# Nanobody substitutions at the surface of a Pontibacter DUF6980 protein

The starting design is a 118-residue nanobody (VHH), modelled against the strands and adjoining loops of its target, a DUF6980 domain-containing protein from Pontibacter.

Target sequence: MELEQFKELHARFFGKELPEEVTASEEYEAYIDAIHENEECYNWATAEKLKASGFDYEGYCCMMMADKVHESLDEDGEVKYDDPDVIINKWDEGLYGIPVYNGSATMVVINYCPWCGSKLIK

Starting binder sequence: EVQLVESGGGLVQPGRSLTLSCAASGFTFSESDMGWYRQAPGKQRELVAAILSSDTWEADSVKGRFTISRDNAKNSIYLQMNSLRPEDTALYYCARIKFHGIRDKEVWGQGTQVTVSS

Backbone model:
């Protein structure tokens, strides 16, 4: 699926309450498949989501990292503590860690992005 | 009131070792991420080592030479500095490191000077 076609489908489907005949359609399935299988479509859709929320994604090594760091923050931009859906935390110095939910505030430092492989902080 | 007191700096020859100490008070130390920073004249302050609960990080410039550790019973962190080089000359600070998005005021101690010279 080309990116321009994906953008058109995204405008029709995203954030809408859709009837079953639409969500069962080949067109909707192709749209969903593009999000999962097409990096350019995923990156565009994610950038639009983050832009709309006012999150500065351009300083990140890839869109997946930007999205996961964004998910570590609540609607007010505050850090979510003890939320098991958070898998990445970032410190202001550019250090990244994976939270471990074991009854204490445990973090495992990572030196490389698990998605794009970039070195995170030197 | 948050207080951070660094100590253990001095003048040493290249290749020697020093241990820096940081005594902390005014916050729940065992729940805090801590770091050692350094600032050389004319340069920005940089993080050189960090300690989370049980995991640590050292900057590439000091990896294998510097080791951060903590003693929660004494509300203290330490920096073991081995194989010191003239480039390590700086004012060294300890501080809490904060998640991106937290807006609490930064608190700094006076620092402890490390000078590595022949």
């Amino acid at each position: 699926m080309e990116l321009e076609q994906f953008k058109e489908l995204h405008a029709r489907f995203f954030g809408k309450e859709l009837p079953e005949e639409v969500t069962a359609s080949e067109e909707y399935e192709a749209y969903i498949d593009a999000i999962h299988e097409n990096e350019e479509c995923y990156n565009w859709a994610t950038a639009e989501k983050l832009k709309a929320s006012g999150f500065d994604y351009e300083g990140y090594c890839c869109m997946m990292m930007a999205d996961k760091v964004h998910e570590s923050l609540d609607e007010d931009g505050e850090v979510k503590y003890d939320d098991p859906d958070v898998i990445i935390n970032k410190w202001d110095e550019g250090l990244y860690g994976i939270p471990v939910y074991n009854g204490s505030a445990t973090m495992v430092v990572i030196n490389y992005c698990p998605w794009c492989g970039s070195k995170l902080i030197k | 009131e948050v207080q951070l007191v660094e100590s253990g700096g001095g003048l040493v020859q290249p290749g020697r070792s020093l241990t820096l100490s940081c005594a902390a008070s005014g916050f729940t130390f065992s729940e805090s991420d801590m770091g050692w920073y350094r600032q050389a004249p004319g340069k920005q302050r940089e993080l050189v080592a960090a300690i989370l609960s049980s995991d640590t990080w050292e900057a590439d410039s000091v990896k294998g030479r510097f080791t951060i550790s903590r003693d929660n019973a004494k509300n203290s962190i330490y920096l073991q500095m081995n194989s010191l080089r003239p480039e390590d000359t700086a004012l060294y600070y300890c501080a809490r490191i904060k998640f991106h998005g937290i807006r609490d005021k930064e608190v700094w101690g006076q620092g402890t000077q490390v000078t590595v010279s022949s």

Numbering runs sequentially along each chain and follows no antibody scheme. All structures and outcomes here are computed predictions, and none has been confirmed by experiment.

Binder residues Asp33 in CDR1, Leu52 in CDR2, and Ile97 and Phe99 in CDR3 gather around target Trp91. On either side of that tryptophan, target Lys90 and Asp92 form backbone hydrogen bonds with binder His100 and Lys98, respectively. CDR2 also covers target Val109, while the binder's framework residues Tyr37 and Leu47 meet target Glu93. Each design is built from the running best, initially the starting design, and compared with it.

## W57L+I97Y

Binder Trp57 in CDR2, which lies against target Leu95, Val109, Ile121 and Lys122, becomes leucine, and binder Ile97, which touches target Trp91, becomes tyrosine. The design ranks far worse and yields no reliable pose. Lost aromatic surface at position 57 or crowding at 97 could be responsible, but the two effects cannot be separated.

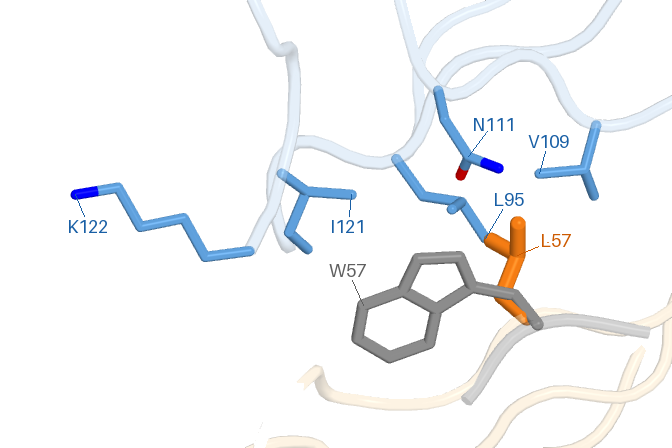
W57L is overlaid on the earlier pose, with the old side chain gray, the new one orange, and target Leu95, Val109, Asn111, Ile121 and Lys122 blue. Throughout, dashed lines are the polar contacts of just the one model drawn; the text goes by what most predictions agree on, which may be fewer bonds.

## F99L+H100I

In CDR3, Phe99 contacts target Val79, Tyr81, Asn89, Trp91 and Met107. Its neighbor His100 rests on target Lys90 and hydrogen-bonds to target Asp92. With leucine and isoleucine in their places, the design comes out far ahead in the prediction and becomes the running best.

Leu99 retains target Val79, Asn89 and Trp91. Ile100 keeps the backbone bond and packs against target Leu73, Lys90 and Asp92. Aliphatic side chains may fit this strand better than aromatic ones, although neither substitution can be credited alone.

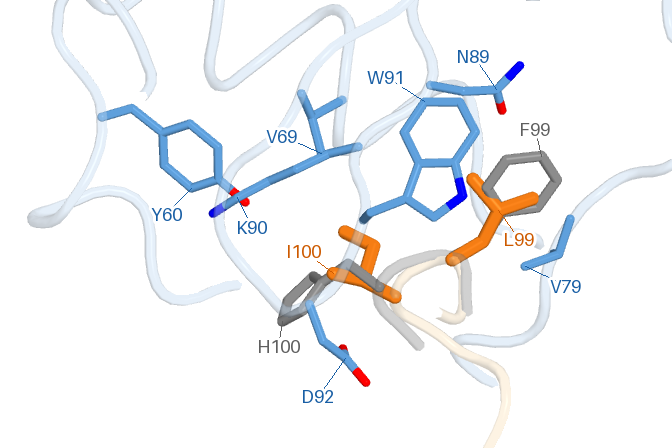
F99L+H100I is shown with nearby target residues, including Val79, Asn89, Lys90, Trp91 and Asp92.

## L99I

Binder Leu99, set among target Val79, Asn89 and Trp91, changes to its isomer isoleucine. This is predicted to be very harmful. Ile99 no longer reaches target Asn89, and binder Ile102 loses target Val79. Branching closer to the backbone probably suits this site poorly, even at equal size.

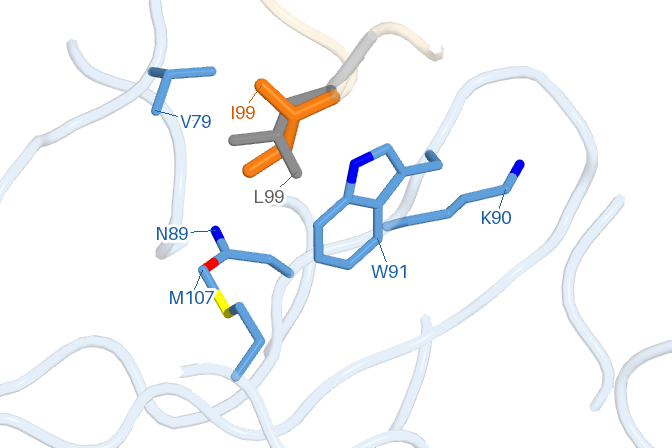
L99I appears among target Val79, Asn89, Lys90, Trp91 and Met107.

## G101I

Isoleucine replaces Gly101 of CDR3, which only grazes target Leu73, Gly77, Glu78 and Val79. The design falls far behind in the prediction, and its placement is uncertain. There may be no room for a side chain here, or the loop may need backbone angles that glycine adopts most easily.

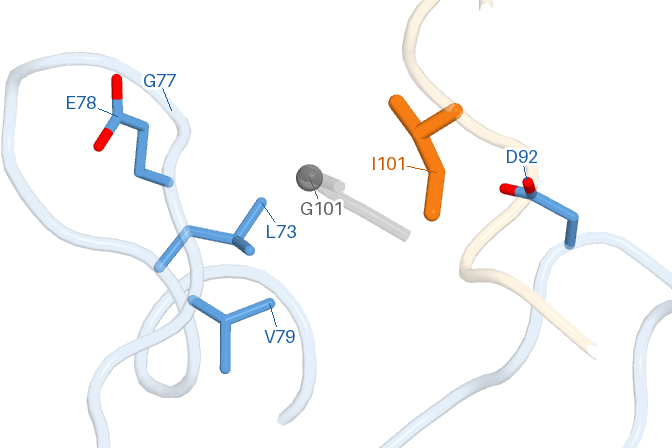
G101I is laid onto the earlier pose beside target Leu73, Gly77, Glu78, Val79 and Asp92.

## D33Y

Asp33 in CDR1 touches target Trp91 and forms a hydrogen bond with it. Substituting tyrosine is expected to hurt. Tyr33 contacts target Trp91 and Leu95, but the hydrogen bond disappears, as does the one from binder Ser53 to the backbone of target Ala105. The added packing apparently fails to repay those losses in this design.

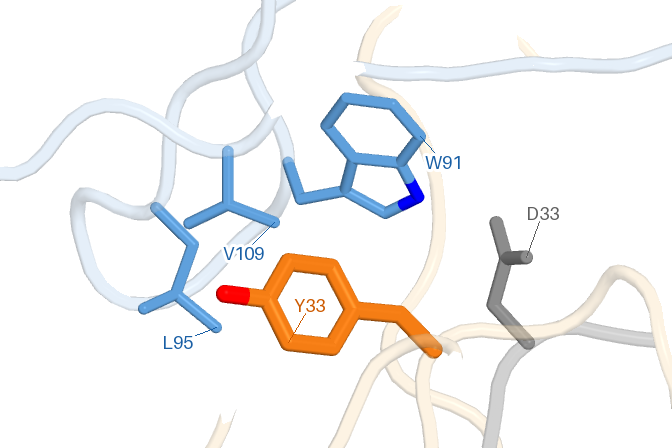
D33Y is shown with target Trp91, Leu95 and Val109.

## D33I+L52F

Binder Asp33, the partner of target Trp91, becomes isoleucine, while binder Leu52, now touching target Trp91, Leu95 and Val109, becomes phenylalanine. Together they rank far worse. No dependable complex emerges, so crowding around the tryptophan is only a possible explanation.

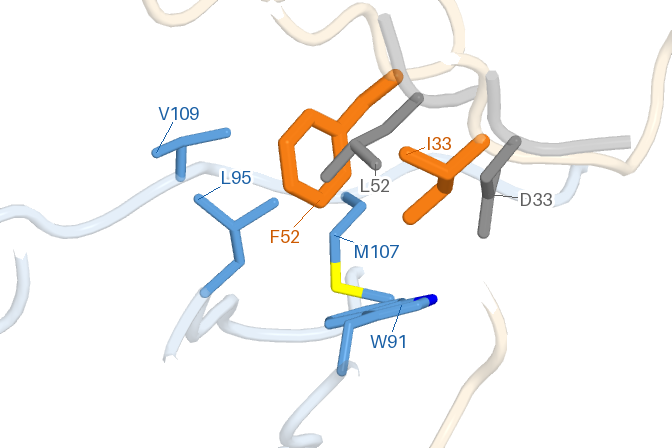
D33I+L52F is drawn with target Trp91, Leu95, Met107 and Val109.

## I102S

Ile102 in CDR3, which leans on target Val79, is replaced by serine. The substitution is predicted to be helpful and joins the running best. Ser102 makes only glancing contact with target Val79 and Tyr81, but binder Arg103 now reaches target Glu78. A small polar residue may let the loop settle with its arginine nearer the target.

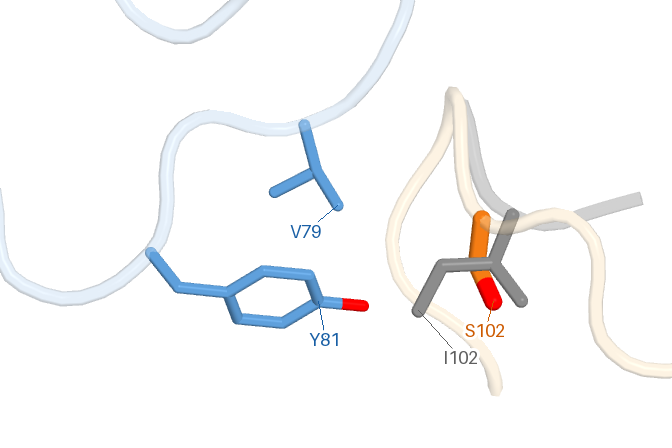
I102S appears beside target Val79 and Tyr81.

## D55Y+L99P

Tyrosine replaces Asp55 of CDR2, which touches target Val109 and hydrogen-bonds to its backbone. Proline replaces binder Leu99, the neighbor of target Val79, Asn89 and Trp91. The pair is expected to hurt badly. Tyr55 meets target Met107 and Val109 without the hydrogen bond, and Pro99 falls short of target Asn89. Either loss could matter, and proline may also strain the stretch of CDR3 that pairs with the target strand.

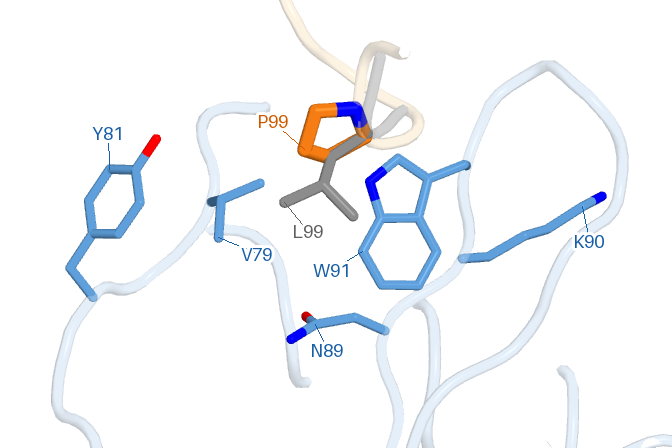
L99P is shown among target Val79, Tyr81, Asn89, Lys90 and Trp91.

## D33Y in the Ser102 background

Binder Asp33, still hydrogen-bonded to target Trp91, again becomes tyrosine. This time the design ranks better and is carried forward as the running best.

Tyr33 again contacts target Trp91 and Leu95. Binder Glu31 gains target Ala105, and binder Ile97 gains target Asp92 and Leu95. In CDR2, Asp55 loses its hydrogen bond to the backbone of target Val109, and Trp57 leaves target Leu95 and Val109. Only position 102 distinguishes the two D33Y designs, which suggests that the arrangement of CDR3 determines whether the ring is useful.

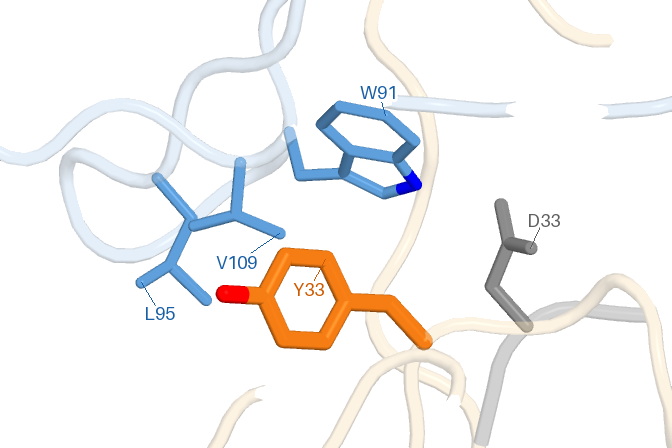
D33Y in the Ser102 background is drawn with target Trp91, Leu95 and Val109.

## I97H

Histidine takes the place of binder Ile97, which now lies against target Trp91, Asp92 and Leu95. The design comes out far behind in the prediction and cannot be placed with confidence. A polar ring is probably a poor match for the nonpolar surface of the tryptophan and leucine.

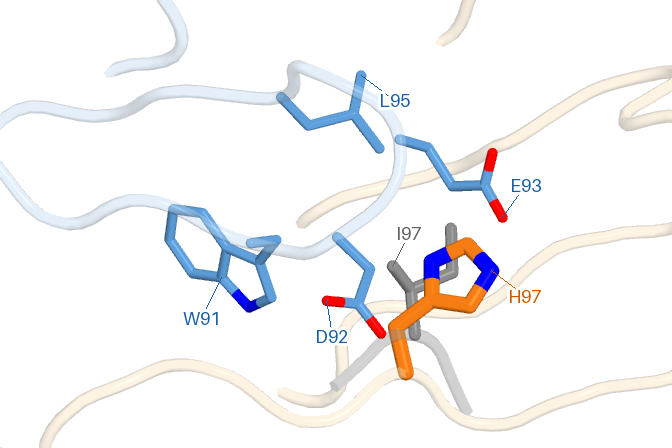
I97H is overlaid on the earlier pose near target Trp91, Asp92, Glu93 and Leu95.

## Y33M+K98Y

Binder Tyr33, resting on target Trp91 and Leu95, becomes methionine. Binder Lys98, whose backbone pairs with that of target Asp92, becomes tyrosine. The combination is predicted to be strongly harmful. Both new residues keep their predecessors' contacts, while binder Asp55 regains its bond to target Val109 and binder Trp57 returns to target Leu95. The contacts therefore do not explain the decline.

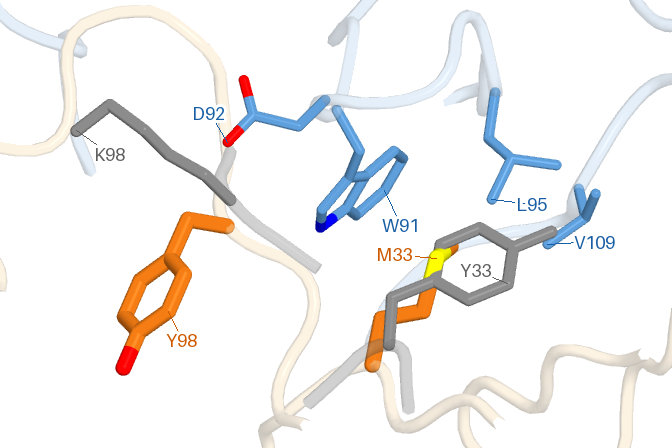
Y33M+K98Y appears with target Trp91, Asp92, Leu95 and Val109.

## L52F

Leu52 in CDR2, at this point touching target Trp91, Met107 and Val109, changes to phenylalanine. The design ranks worse. Phe52 keeps the same partners, but binder Tyr33 moves from target Leu95 to Ala105 and Met107, hydrogen-bonding to the alanine's backbone. Binder Glu31 loses target Ala105, and binder Ile97 loses target Asp92. The larger side chain seems to displace its neighbors without gaining a partner itself.

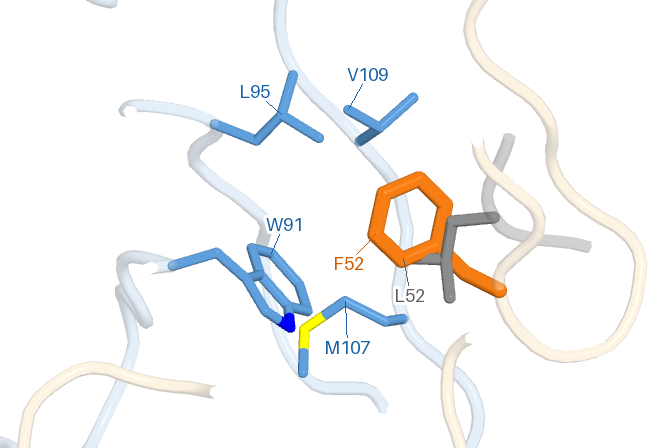
L52F is shown against target Trp91, Leu95, Met107 and Val109.

## K98D

Aspartate replaces Lys98 of CDR3, which meets target Asp92 through a backbone hydrogen bond. This charge reversal is expected to hurt greatly, and no trustworthy pose results. Repulsion from target Asp92 is plausible. The lysine may also help to shape CDR3, which would fit the decline with Y33M+K98Y as well.

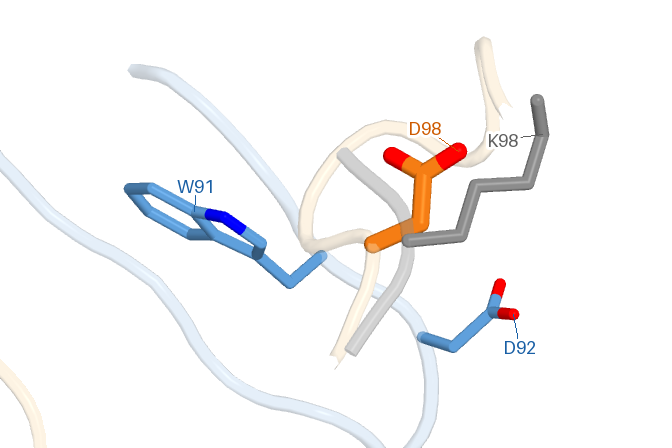
K98D is laid onto the earlier pose next to target Trp91 and Asp92.

## D55Y

Binder Asp55, which now simply rests on target Val109, becomes tyrosine with no accompanying substitution. The prediction puts this design far behind. Tyr55 contacts target Tyr81 and Met107, and the binder shifts. Its Tyr37 loses the hydrogen bond to target Glu93, while its Glu31 and Leu52 leave target Ala105 and Val109, respectively. Accommodating the ring appears to pull the interface out of position.

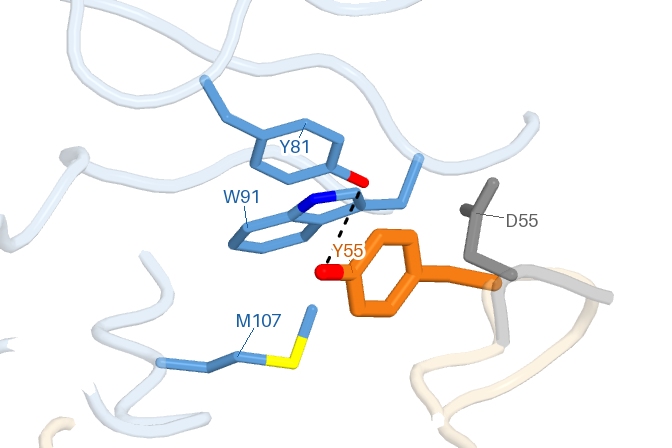
D55Y is drawn with target Tyr81, Trp91 and Met107, with the earlier binder laid onto the new pose.

## I100D

Ile100 in CDR3 lies against target Lys90 and Trp91 and shares a backbone hydrogen bond with the lysine. With aspartate here, the design ranks far worse and has no well-defined pose. Despite the nearby positive charge, this position probably needs nonpolar packing, and a partly buried carboxylate would be costly.

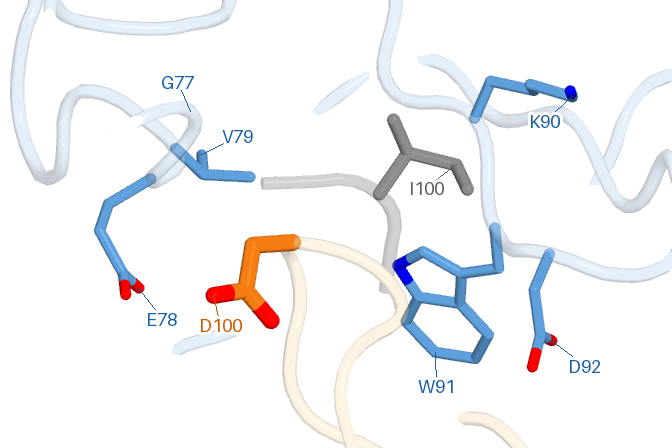
I100D appears with target Gly77, Glu78, Val79, Lys90, Trp91 and Asp92.

## R103N

Binder Arg103 in CDR3, which now forms a salt bridge with target Glu78, becomes asparagine. The substitution is predicted to be very harmful, leaving the binder's position unresolved. A short, neutral amide cannot form the salt bridge, which likely anchors this part of the loop.

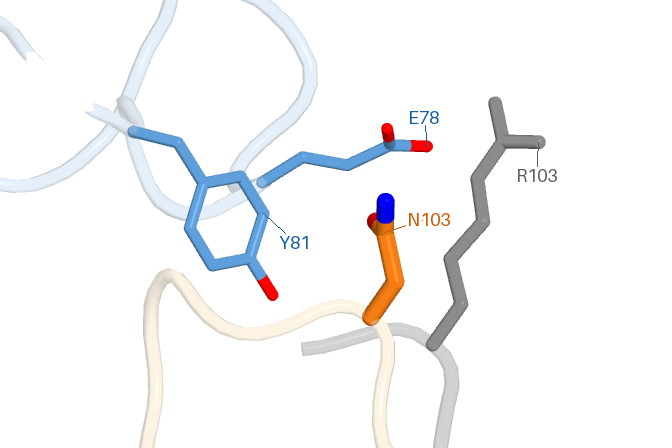
R103N is overlaid on the earlier pose beside target Glu78 and Tyr81.

## R103I

Isoleucine replaces the same binder arginine opposite target Glu78. The design comes out behind in the prediction, though by less than R103N. Ile103 still touches the glutamate, so packing may partly compensate for the missing charge pair.

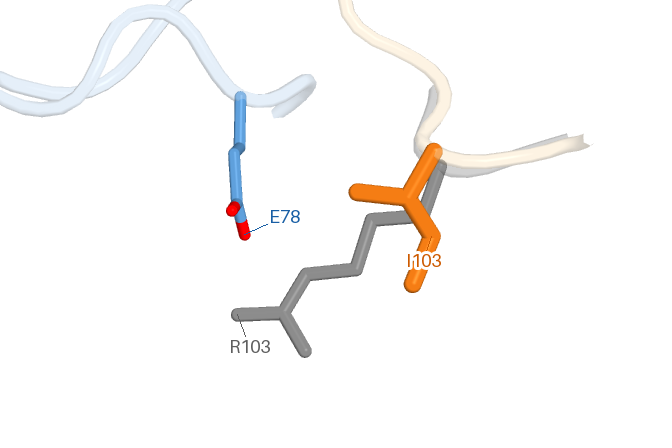
R103I is shown next to target Glu78.

## R103Y

Binder Arg103, the charged partner of target Glu78, changes to tyrosine. This is expected to hurt severely, and the modelled complex is unreliable. A long side chain with a polar tip apparently cannot stand in for the positive charge.

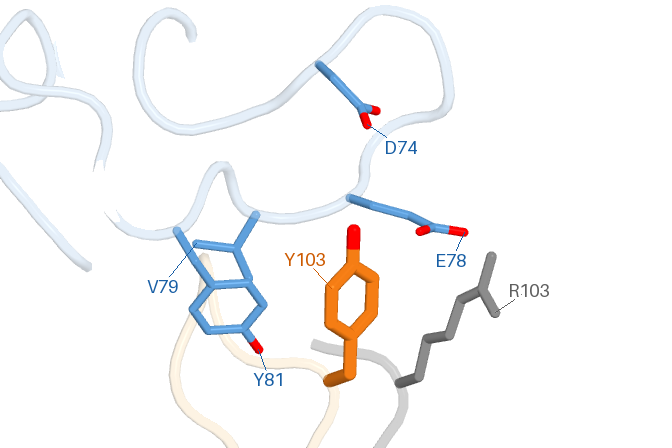
R103Y is laid onto the earlier pose near target Asp74, Glu78, Val79 and Tyr81.

## R103L

Leucine takes the place of binder Arg103, which pairs with target Glu78. The design ranks far worse and finds no convincing placement. Loss of the salt bridge fits every substitution at this position, but the contacts do not explain why leucine fares worse than isoleucine.

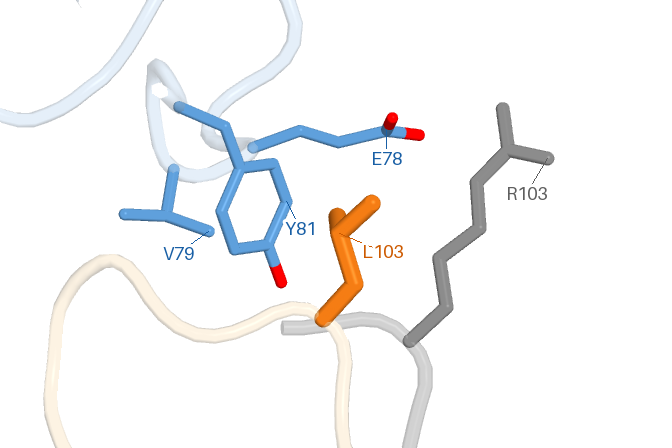
R103L is superimposed on the earlier pose with target Glu78, Val79 and Tyr81.

## D33Y+F99L+H100I+I102S

The best design overall carries these four substitutions. It ranks far better than the starting design, and its interface is predicted with confidence.

Final binder sequence: EVQLVESGGGLVQPGRSLTLSCAASGFTFSESYMGWYRQAPGKQRELVAAILSSDTWEADSVKGRFTISRDNAKNSIYLQMNSLRPEDTALYYCARIKLIGSRDKEVWGQGTQVTVSS

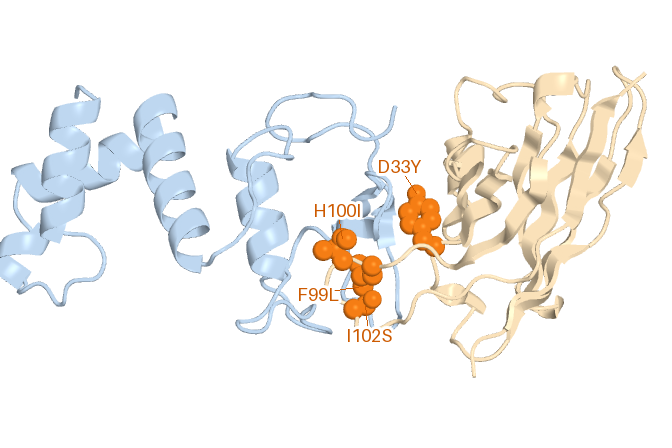
The whole final complex is shown with the target pale blue, the binder pale orange, and the side chains that differ from the start as orange spheres.

The predictions favor a binder that surrounds target Trp91 with closely fitted, largely nonpolar side chains, here Tyr33, Leu52, Ile97, Leu99 and Ile100. Shape matters, since leucine is preferred to isoleucine at 99 and to phenylalanine at 52. Tyrosine at 33 is favored with serine at 102 but not with isoleucine there.

Around this core, the backbones of binder Lys98, Ile100 and Gly101 pair with those of target Asp92, Lys90 and Val79, while binder Tyr37 and Leu47 hold target Glu93. The favored CDR3 keeps lysine at 98, glycine at 101, a small polar residue at 102, and arginine at 103 facing target Glu78. The predictions disfavor added bulk at binder positions 52, 55 and 101, a polar ring at 97, aspartate at 98 or 100, and loss of the positive charge at 103.